Target, a bacterial winged helix-turn-helix transcriptional regulator: MTKSLVEKVYTYNKALSEPQRIKMMKIICSTEENTICVSDIARILNISQPAATKHLKILCDAGFIKRKRIGSNVFYTEDIATIEDYKKVLEYSFVQGFKPCRFGYDCDNCPYKETCA

Starting design, a 63-residue minibinder: SNLSPKDYLTIFLIALAEKALGSKKKAEKAKKRIKEAAKKAKSLRELIDAMFGIMMDVAMEDN

A model of the two together, with the target as the first chain:
């Protein structure tokens, strides 16, 4: 099932609108795959492991990072495809979202819902 | 309005940075850098790429 443009914009921006999660993205994007676990994040950011786990889940649920279990350890890596999709969604929003509405802003009856910004 | 898509994107990215960075000082630093990047960017995508890097760099600074 494909998420709408509005759903993607909401989900992506919500996941990134938190200082701790932006710091987590920097740490994860700047390290090698299978290196960073929750204890590393908690240590670097000086937050509890439960707090780090909560933030990491939000990033995972949005798709920005991947969680991978190897043995008894859980590692996090960035998802390049999702980061790229975020950039495409932003670009598209500011290309299409400022074009005049073709249907008089009657969104409940609009045949263009799927491609409308 | 006389604002271009790049102008609207710049305003949005500054607002996003203010929300995501959580610090007035960091937000002002990011705002300055985003405005500079907007002057140099040849496309919306270049500005978006620059914003992403600026956000990550500024977020990790003490202050």
């Amino acid at each position: 099932m494909t998420k709408s443009l509005v759903e993607k914009v909401y989900t992506y921006n919500k996941a990134l609108s938190e200082p701790q999660r932006i710091k987590m993205m920097k740490i994860i994007c700047s390290t090698e795959e299978n290196t960073i676990c929750v204890s590393d994040i908690a240590r670097i950011l000086n937050i509890s492991q439960p707090a780090a786990t909560k933030h990491l889940k939000i990033l995972c649920d949005a798709g920005f990072i991947k969680r991978k279990r190897i043995g008894s350890n859980v590692f996090y890596t960035e998802d390049i495809a999702t980061i790229e999709d975020y950039k495409k969604v932003l670009e598209y929003s500011f290309v299409q979202g400022f074009k005049p509405c073709r249907f008089g802003y009657d969104c409940d009856n609009c045949p263009y819902k799927e491609t409308c910004a | 309005s006389n604002l271009s898509p790049k102008d609207y994107l710049t305003i949005f990215l500054i607002a996003l940075a203010e929300k995501a960075l959580g610090s007035k000082k960091k937000a002002e630093k990011a705002k300055k850098r985003i405005k500079e990047a907007a002057k140099k960017a040849k496309s919306l995508r270049e500005l978006i790429d620059a914003m992403f890097g600026i956000m990550m760099d500024v977020a990790m600074e003490d202050n």

The site is mostly helical. It includes the target's nonpolar I22, M25, I83, Y86, L90, F94 and F98, alongside polar N13 and charged K23, K26, E84, K87 and E91. The binder faces it chiefly with helices 1 and 3.

Every structure and binding verdict here comes from computation, not measurement. Each step mutates the baseline, the best binder so far.

## Step 1

Problem: Binder L9 rests on target F94, and binder I48 on target K87, L90 and E91. Summarise the predicted binding consequence of L9M/I48F.

Solution: Greatly reduced binding is predicted, and no reliable pose emerges. A rigid ring may crowd the space that I48 fills, though L9M could also contribute.

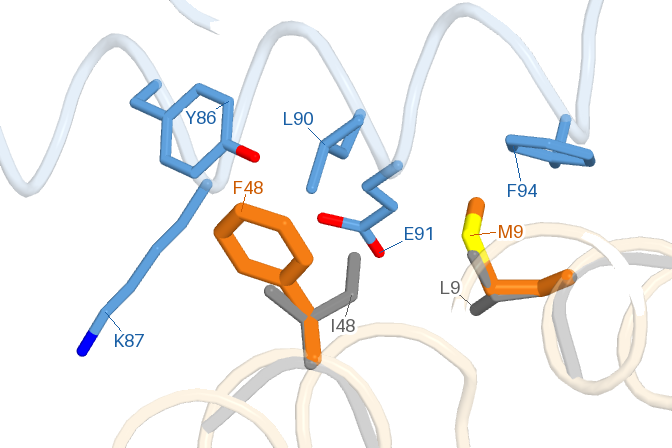
L9M/I48F laid onto the baseline's pose near target K87, L90, E91 and F94, with old side chains gray, new ones orange and target residues blue. Throughout, dashed lines are the polar contacts of just the one model drawn; the text goes by what most predictions agree on, which may be fewer bonds.

## Step 2

Problem: Binder P5 grazes target F94, while binder F12 lies against target N13, L90 and F94. Claim: P5L/F12T and the baseline bind about equally in the model. True or false?

Solution: False; the variant is predicted to bind far worse. L5 reaches target F98, but T12 keeps only F94, which binder L44 stops touching. Threonine is probably too small to replace the ring.

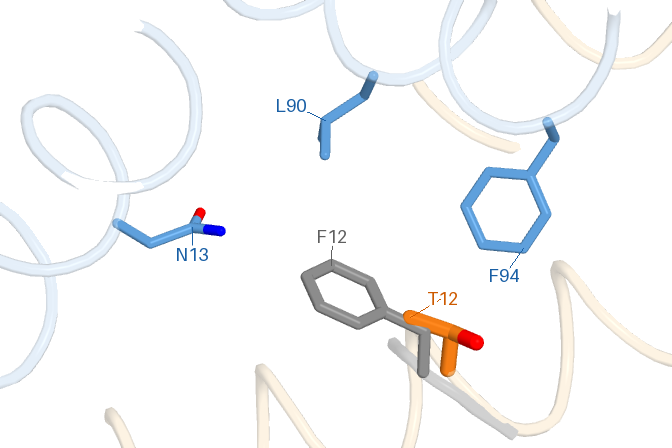
F12T beside target N13, L90 and F94.

## Step 3

Problem: Binder A20 touches target I22. Binder R45 forms a salt bridge with target E84 and lies against like-charged K87. Should A20E/R45V go into affinity maturation?

Solution: No; it is predicted to undermine binding severely, leaving no trustworthy pose. A charge beside nonpolar I22 and the removal of the salt bridge are both possible causes.

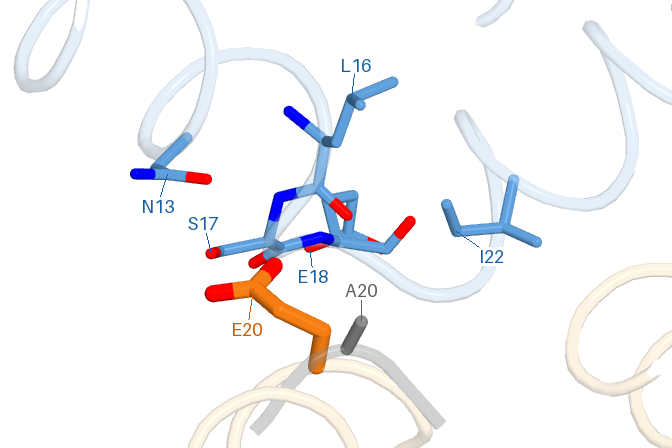
A20E laid onto the baseline's pose near target S17, E18 and I22.

## Step 4

Problem: Binder F12 contacts target N13, L90 and F94, and binder D57 brushes target K26. Does F12Y/D57N weaken or strengthen predicted binding?

Solution: It strengthens predicted binding and becomes the baseline. Y12 keeps the packing on target L90 and F94 and hydrogen-bonds to N13. N57 hydrogen-bonds to target K26, and binder L16 settles against target N13. Either new bond could explain the gain.

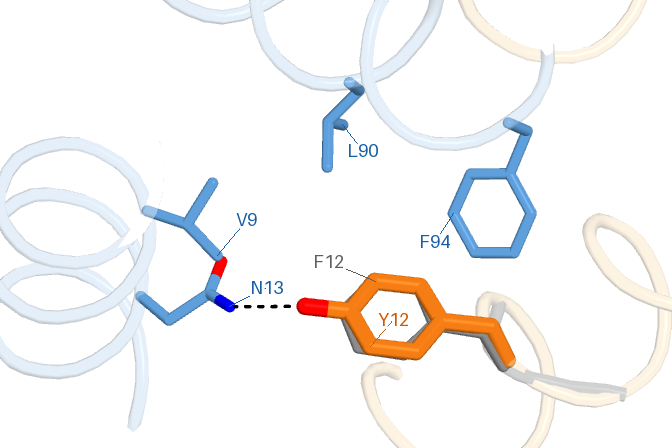
F12Y beside target N13, L90 and F94.

## Step 5

Problem: Binder Y12 bonds to target N13 and covers L90 and F94, while binder D49 pairs with target K87. How is Y12M/D49P expected to bind compared with the baseline?

Solution: Much more weakly, with no dependable modelled pose. Methionine lacks the ring and hydroxyl, while proline removes the charge and may distort helix 3.

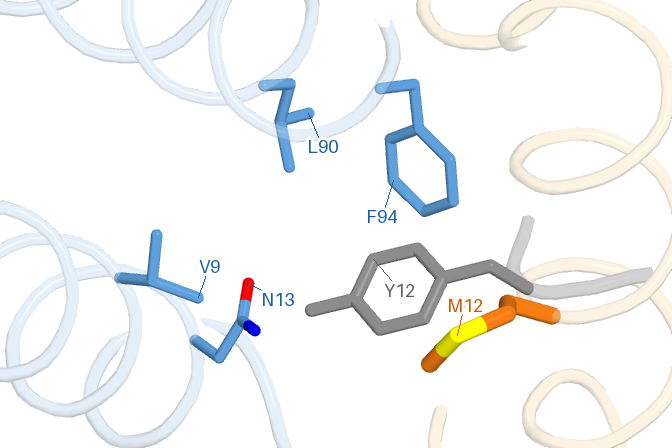
Y12M laid onto the baseline's pose near target N13, L90 and F94.

## Step 6

Problem: Binder L9 and Y12 both touch target F94, and Y12 also reaches N13 and L90. If we swap in L9Y/Y12K, does the modelled hold change?

Solution: Yes, it is predicted to lose hold badly, and no credible pose remains. Lysine likely suits this nonpolar patch poorly, and tyrosine may be too bulky at position 9.

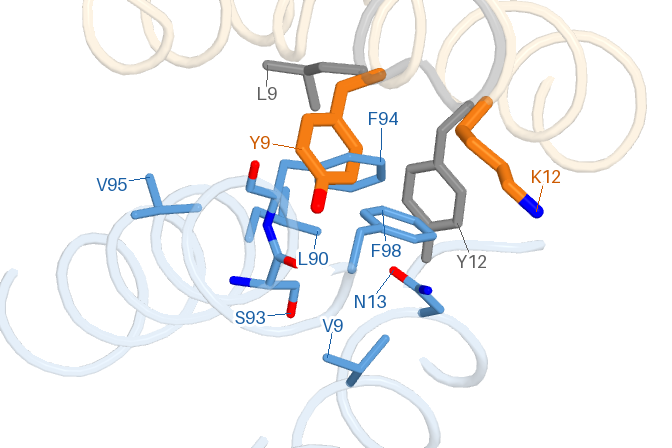
L9Y/Y12K laid onto the baseline's pose near target N13, L90 and F94.

## Step 7

Problem: Binder L9 meets target F94, and binder M55 meets target I22. Summarise the predicted effect of L9Y/M55F.

Solution: Predicted binding falls sharply, without a convincing pose. L9Y features in a second large loss, which casts suspicion on it, but either ring could crowd the interface.

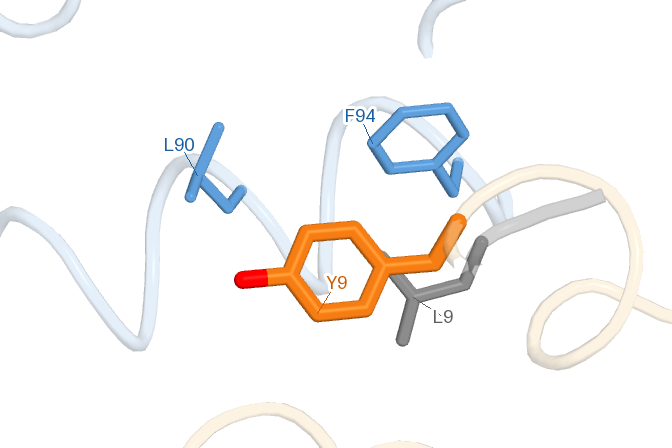
L9Y beside target L90 and F94.

## Step 8

Problem: Binder F52 sits against target Y86 and K87, and binder M56 against target M25 and K26. True or false: F52W/M56L leaves predicted binding about equal?

Solution: False; the variant is predicted to bind better and becomes the baseline. W52 spans target M25, I83, Y86 and K87, L56 keeps methionine's partners, and binder M60 regains target I27. The larger ring plausibly fills the space between target helices, although both mutations may contribute.

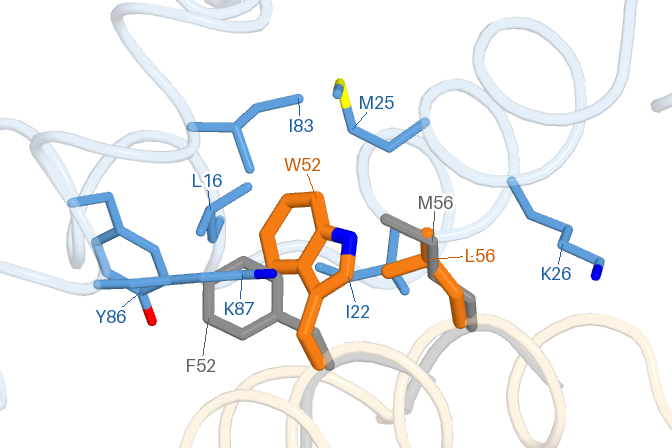
F52W/M56L among target M25, K26, I83, Y86 and K87.

## Step 9

Problem: Binder L44 leans on target F94, and binder R45 pairs with target E84 beside K87. Does L44R/R45Y belong in affinity maturation?

Solution: No; predicted binding suffers greatly, and the pose is unresolved. The variant puts a charge at a nonpolar contact and removes one from a salt bridge, and either might hurt.

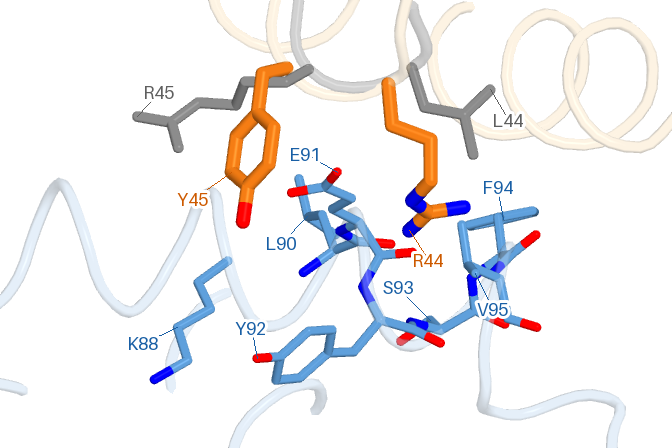
L44R/R45Y laid onto the baseline's pose near target L90, E91 and F94.

## Step 10

Problem: Binder L9 contacts target F94, while binder R45 contacts target E84 and K87. Does L9F/R45Q weaken or strengthen modelled binding?

Solution: It greatly weakens modelled binding and yields no reliable pose. A ring at position 9 again accompanies a loss, but neutral glutamine also gives up the salt bridge.

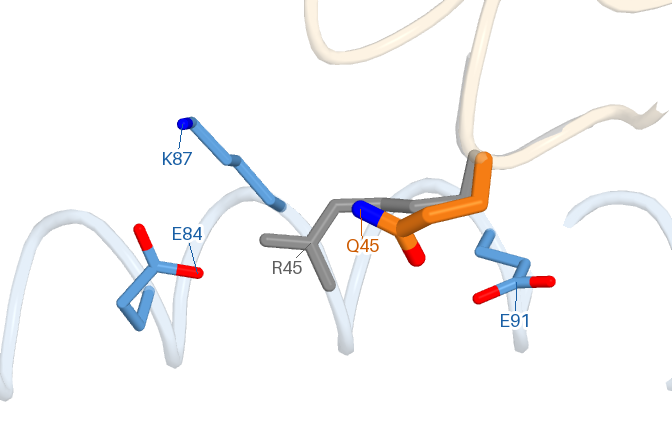
R45Q beside target E84, K87 and E91.

## Step 11

Problem: Binder L16 now only skims target N13 and Y86, and binder A59 sits against target I22. Describe the predicted binding of L16T/A59W relative to the baseline.

Solution: It is predicted to bind far more weakly, with an uncertain pose. Tryptophan may not fit where alanine already reaches the target, and threonine could destabilise helix 1.

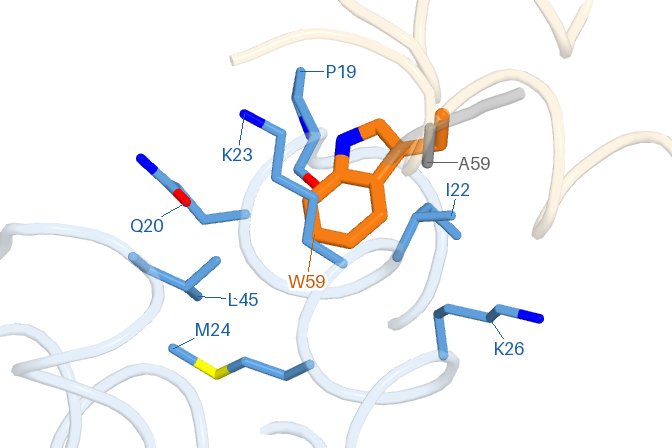
A59W laid onto the baseline's pose near target I22, K23 and K26.

## Step 12

Problem: Binder Y12 engages target N13, L90 and F94, and binder W52 engages target M25, I83, Y86 and K87. Does Y12F/W52F hold on any differently in the model?

Solution: Yes, its predicted hold is weaker. F12 loses the hydrogen bond to target N13, F52 loses target M25, and binder K19 leaves target S17. This supports the Y12 and W52 pair without separating their contributions.

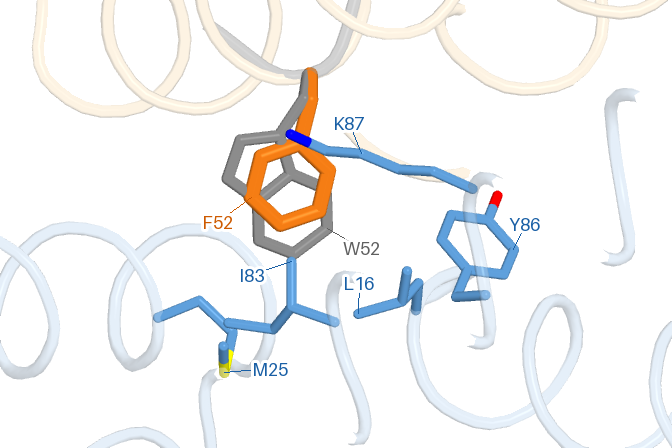
W52F among target M25, I83, Y86 and K87.

## Step 13

Problem: Binder L16 lightly touches target N13 and Y86, and binder R45 bridges to target E84. Summarise what L16F/R45H does to predicted binding.

Solution: Predicted binding is essentially unaltered, so the baseline stays. H45 only grazes target E84, K87 and E91, while F16 meets the target's own L16. Binder M51 and L56 gain packing on target Y86 and C29 respectively, and binder M55 leaves target I22. The salt bridge appears dispensable here, perhaps offset by the new packing.

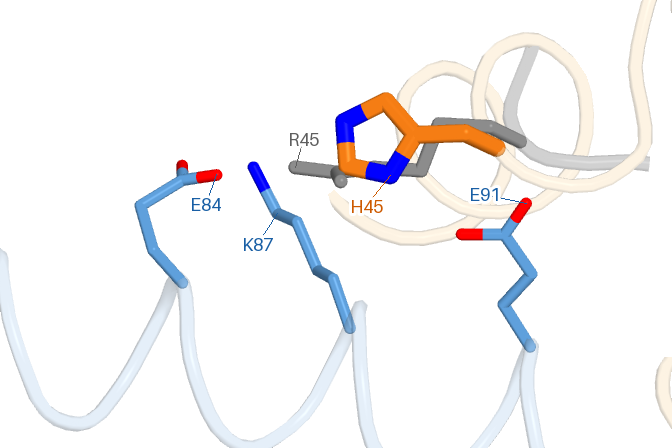
R45H beside target E84, K87 and E91.

## Step 14

Problem: Binder K19 rests on target S17, and binder A59 on target I22. Claim: K19V/A59S and the baseline have similar predicted binding. True or false?

Solution: True, they are predicted to bind about equally, and the baseline stands. V19 nearly loses target S17, while S59 touches target I22 and K23. Again binder L56 gains target C29 and binder M55 loses I22. Serine is probably small enough to fit.

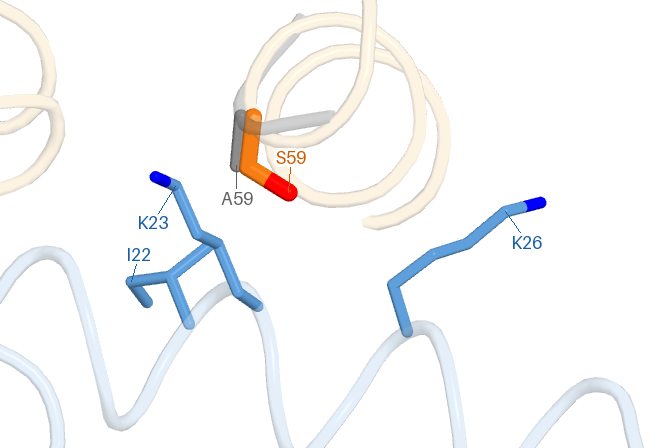
A59S beside target I22, K23 and K26.

## Step 15

Problem: Binder L21 just reaches target P19, and binder R45 pairs with target E84. Should L21N/R45Q advance to affinity maturation?

Solution: No; the prediction is a severe loss, with no settled pose. R45Q is suspect after two such results, but the tolerated histidine suggests that lost charge is not the whole explanation. L21N might disturb the binder's own packing.

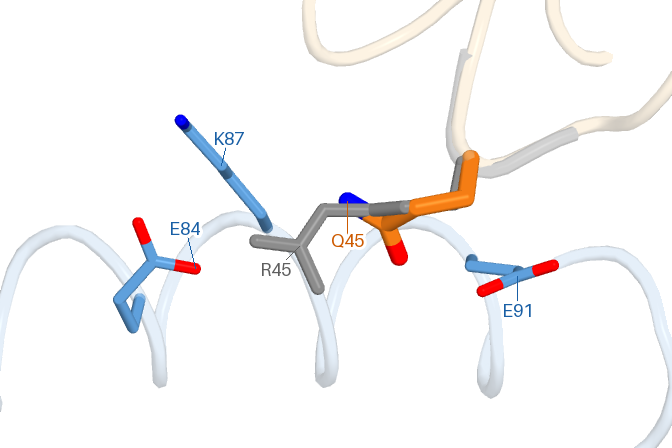
R45Q near target E84, K87 and E91.

## Step 16

Problem: Binder L9 and L44 both press on target F94. Does L9D/L44I weaken or strengthen predicted binding?

Solution: Neither; predicted binding is steady, and the baseline is kept. D9 still touches target F94, and I44 touches E91 and F94. Binder L13 and I48 gain target F94 as binder Y8 loses it, and binder L16 replaces Y12 on target L90. Position 9 apparently need not be hydrophobic when its neighbours can adjust.

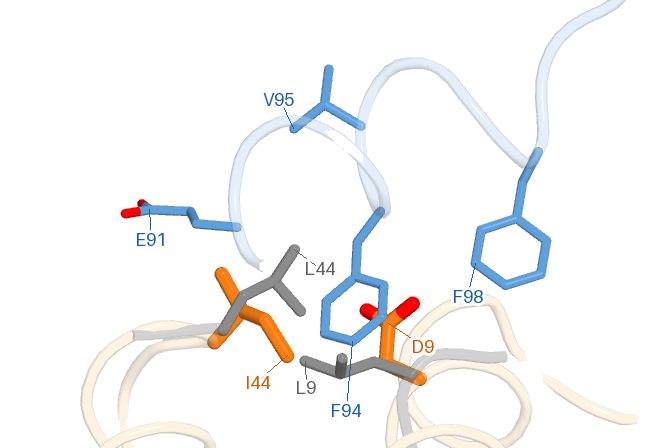
L9D/L44I beside target E91, F94 and F98.

## Step 17

Problem: Binder D49 forms a salt bridge with target K87, and binder L56 lies on target M25 and K26. How does D49E/L56M compare with the baseline in the model?

Solution: It is predicted to bind more weakly. E49 keeps the bridge and packs against target K87 but approaches like-charged E84, while M56 adds target I22. Repulsion or methionine's greater flexibility may outweigh the extra contacts.

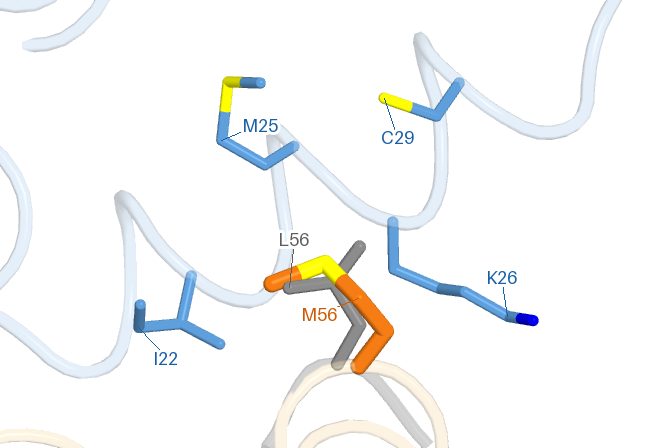
L56M among target I22, M25 and K26.

## Step 18

Problem: Binder L9 touches target F94, and binder L56 touches target M25 and K26. If we swap in L9E/L56R, does the predicted hold change?

Solution: Yes, the predicted hold largely gives way, and no pose is trustworthy. Since aspartate is tolerated at position 9, arginine beside nonpolar M25 and positive K26 is the likelier cause, though glutamate's extra length could matter.

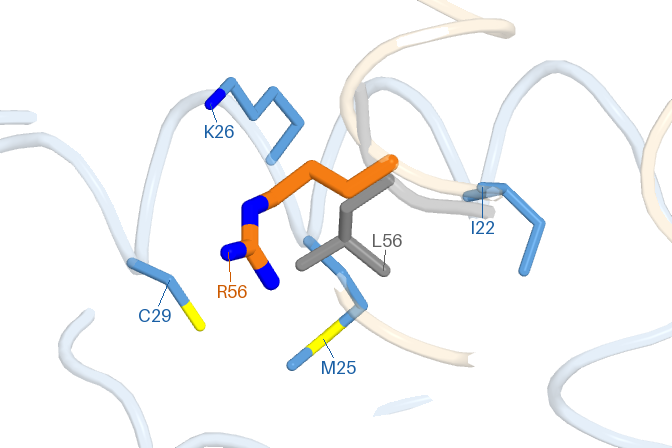
L56R laid onto the baseline's pose near target I22, M25 and K26.

## Step 19

Problem: Binder K29, in helix 2, has no persistent target contact, and binder M51 brushes target Y86 and L90. Summarise the predicted consequence of K29R/M51Y.

Solution: Enhanced binding is predicted, and the variant becomes the baseline. R29 makes no lasting contact and Y51 only grazes target Y86. Binder Y12, K19 and A20 even lose their packing on target L90, S17 and I22 respectively. The contacts do not explain this gain.

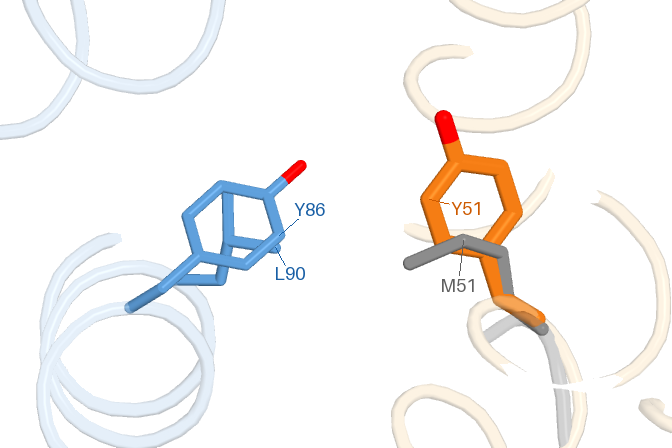
M51Y beside target Y86 and L90.

## The final design

The best design carries F12Y/K29R/M51Y/F52W/M56L/D57N. It is predicted to bind far better than the start, and its interface is modelled with confidence.

Final sequence: SNLSPKDYLTIYLIALAEKALGSKKKAERAKKRIKEAAKKAKSLRELIDAYWGIMLNVAMEDN

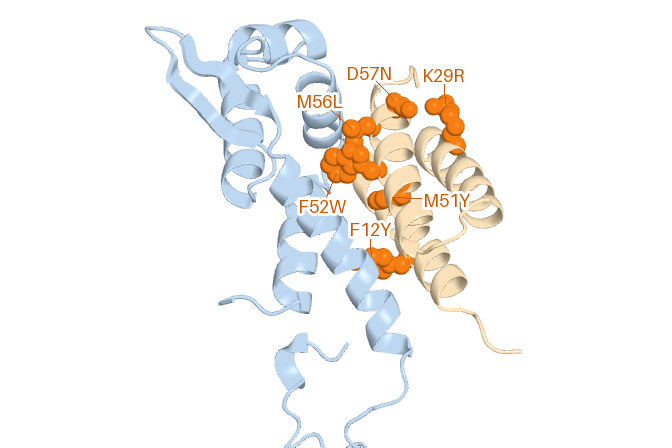
The whole final complex, with the target pale blue, the binder pale orange and side chains that differ from the start as orange spheres.

## What this target wants

Because mutations come in pairs, these preferences are inferences. The predictions favor two aromatic anchors on the binder: tyrosine at 12, packing on target F94 and hydrogen-bonding to N13, and tryptophan at 52, spanning target M25, I83, Y86 and K87.

Around them, the predictions favor medium aliphatic side chains: leucine or isoleucine at 44 against target F94, isoleucine at 48 against L90, and leucine at 56 against M25. Binder P5, Y8 and L9 cover the target's F94 and F98 patch, binder M60 lies along target K23 and K26, and a small residue at 59 meets target I22.

Among polar contacts, they favor binder N57 at target K26 and binder D49 at target K87. Binder R45 pairs with target E84, although histidine is tolerated alongside L16F. Binder R29 and Y51 are favored together for reasons that remain unclear.

The predictions argue against losing the ring at binder position 12, adding rings at 9, 48, 55 or 59, and placing arginine at 44 or 56. They also disfavor glutamate at 20, valine, tyrosine or glutamine at 45, and proline or glutamate at 49.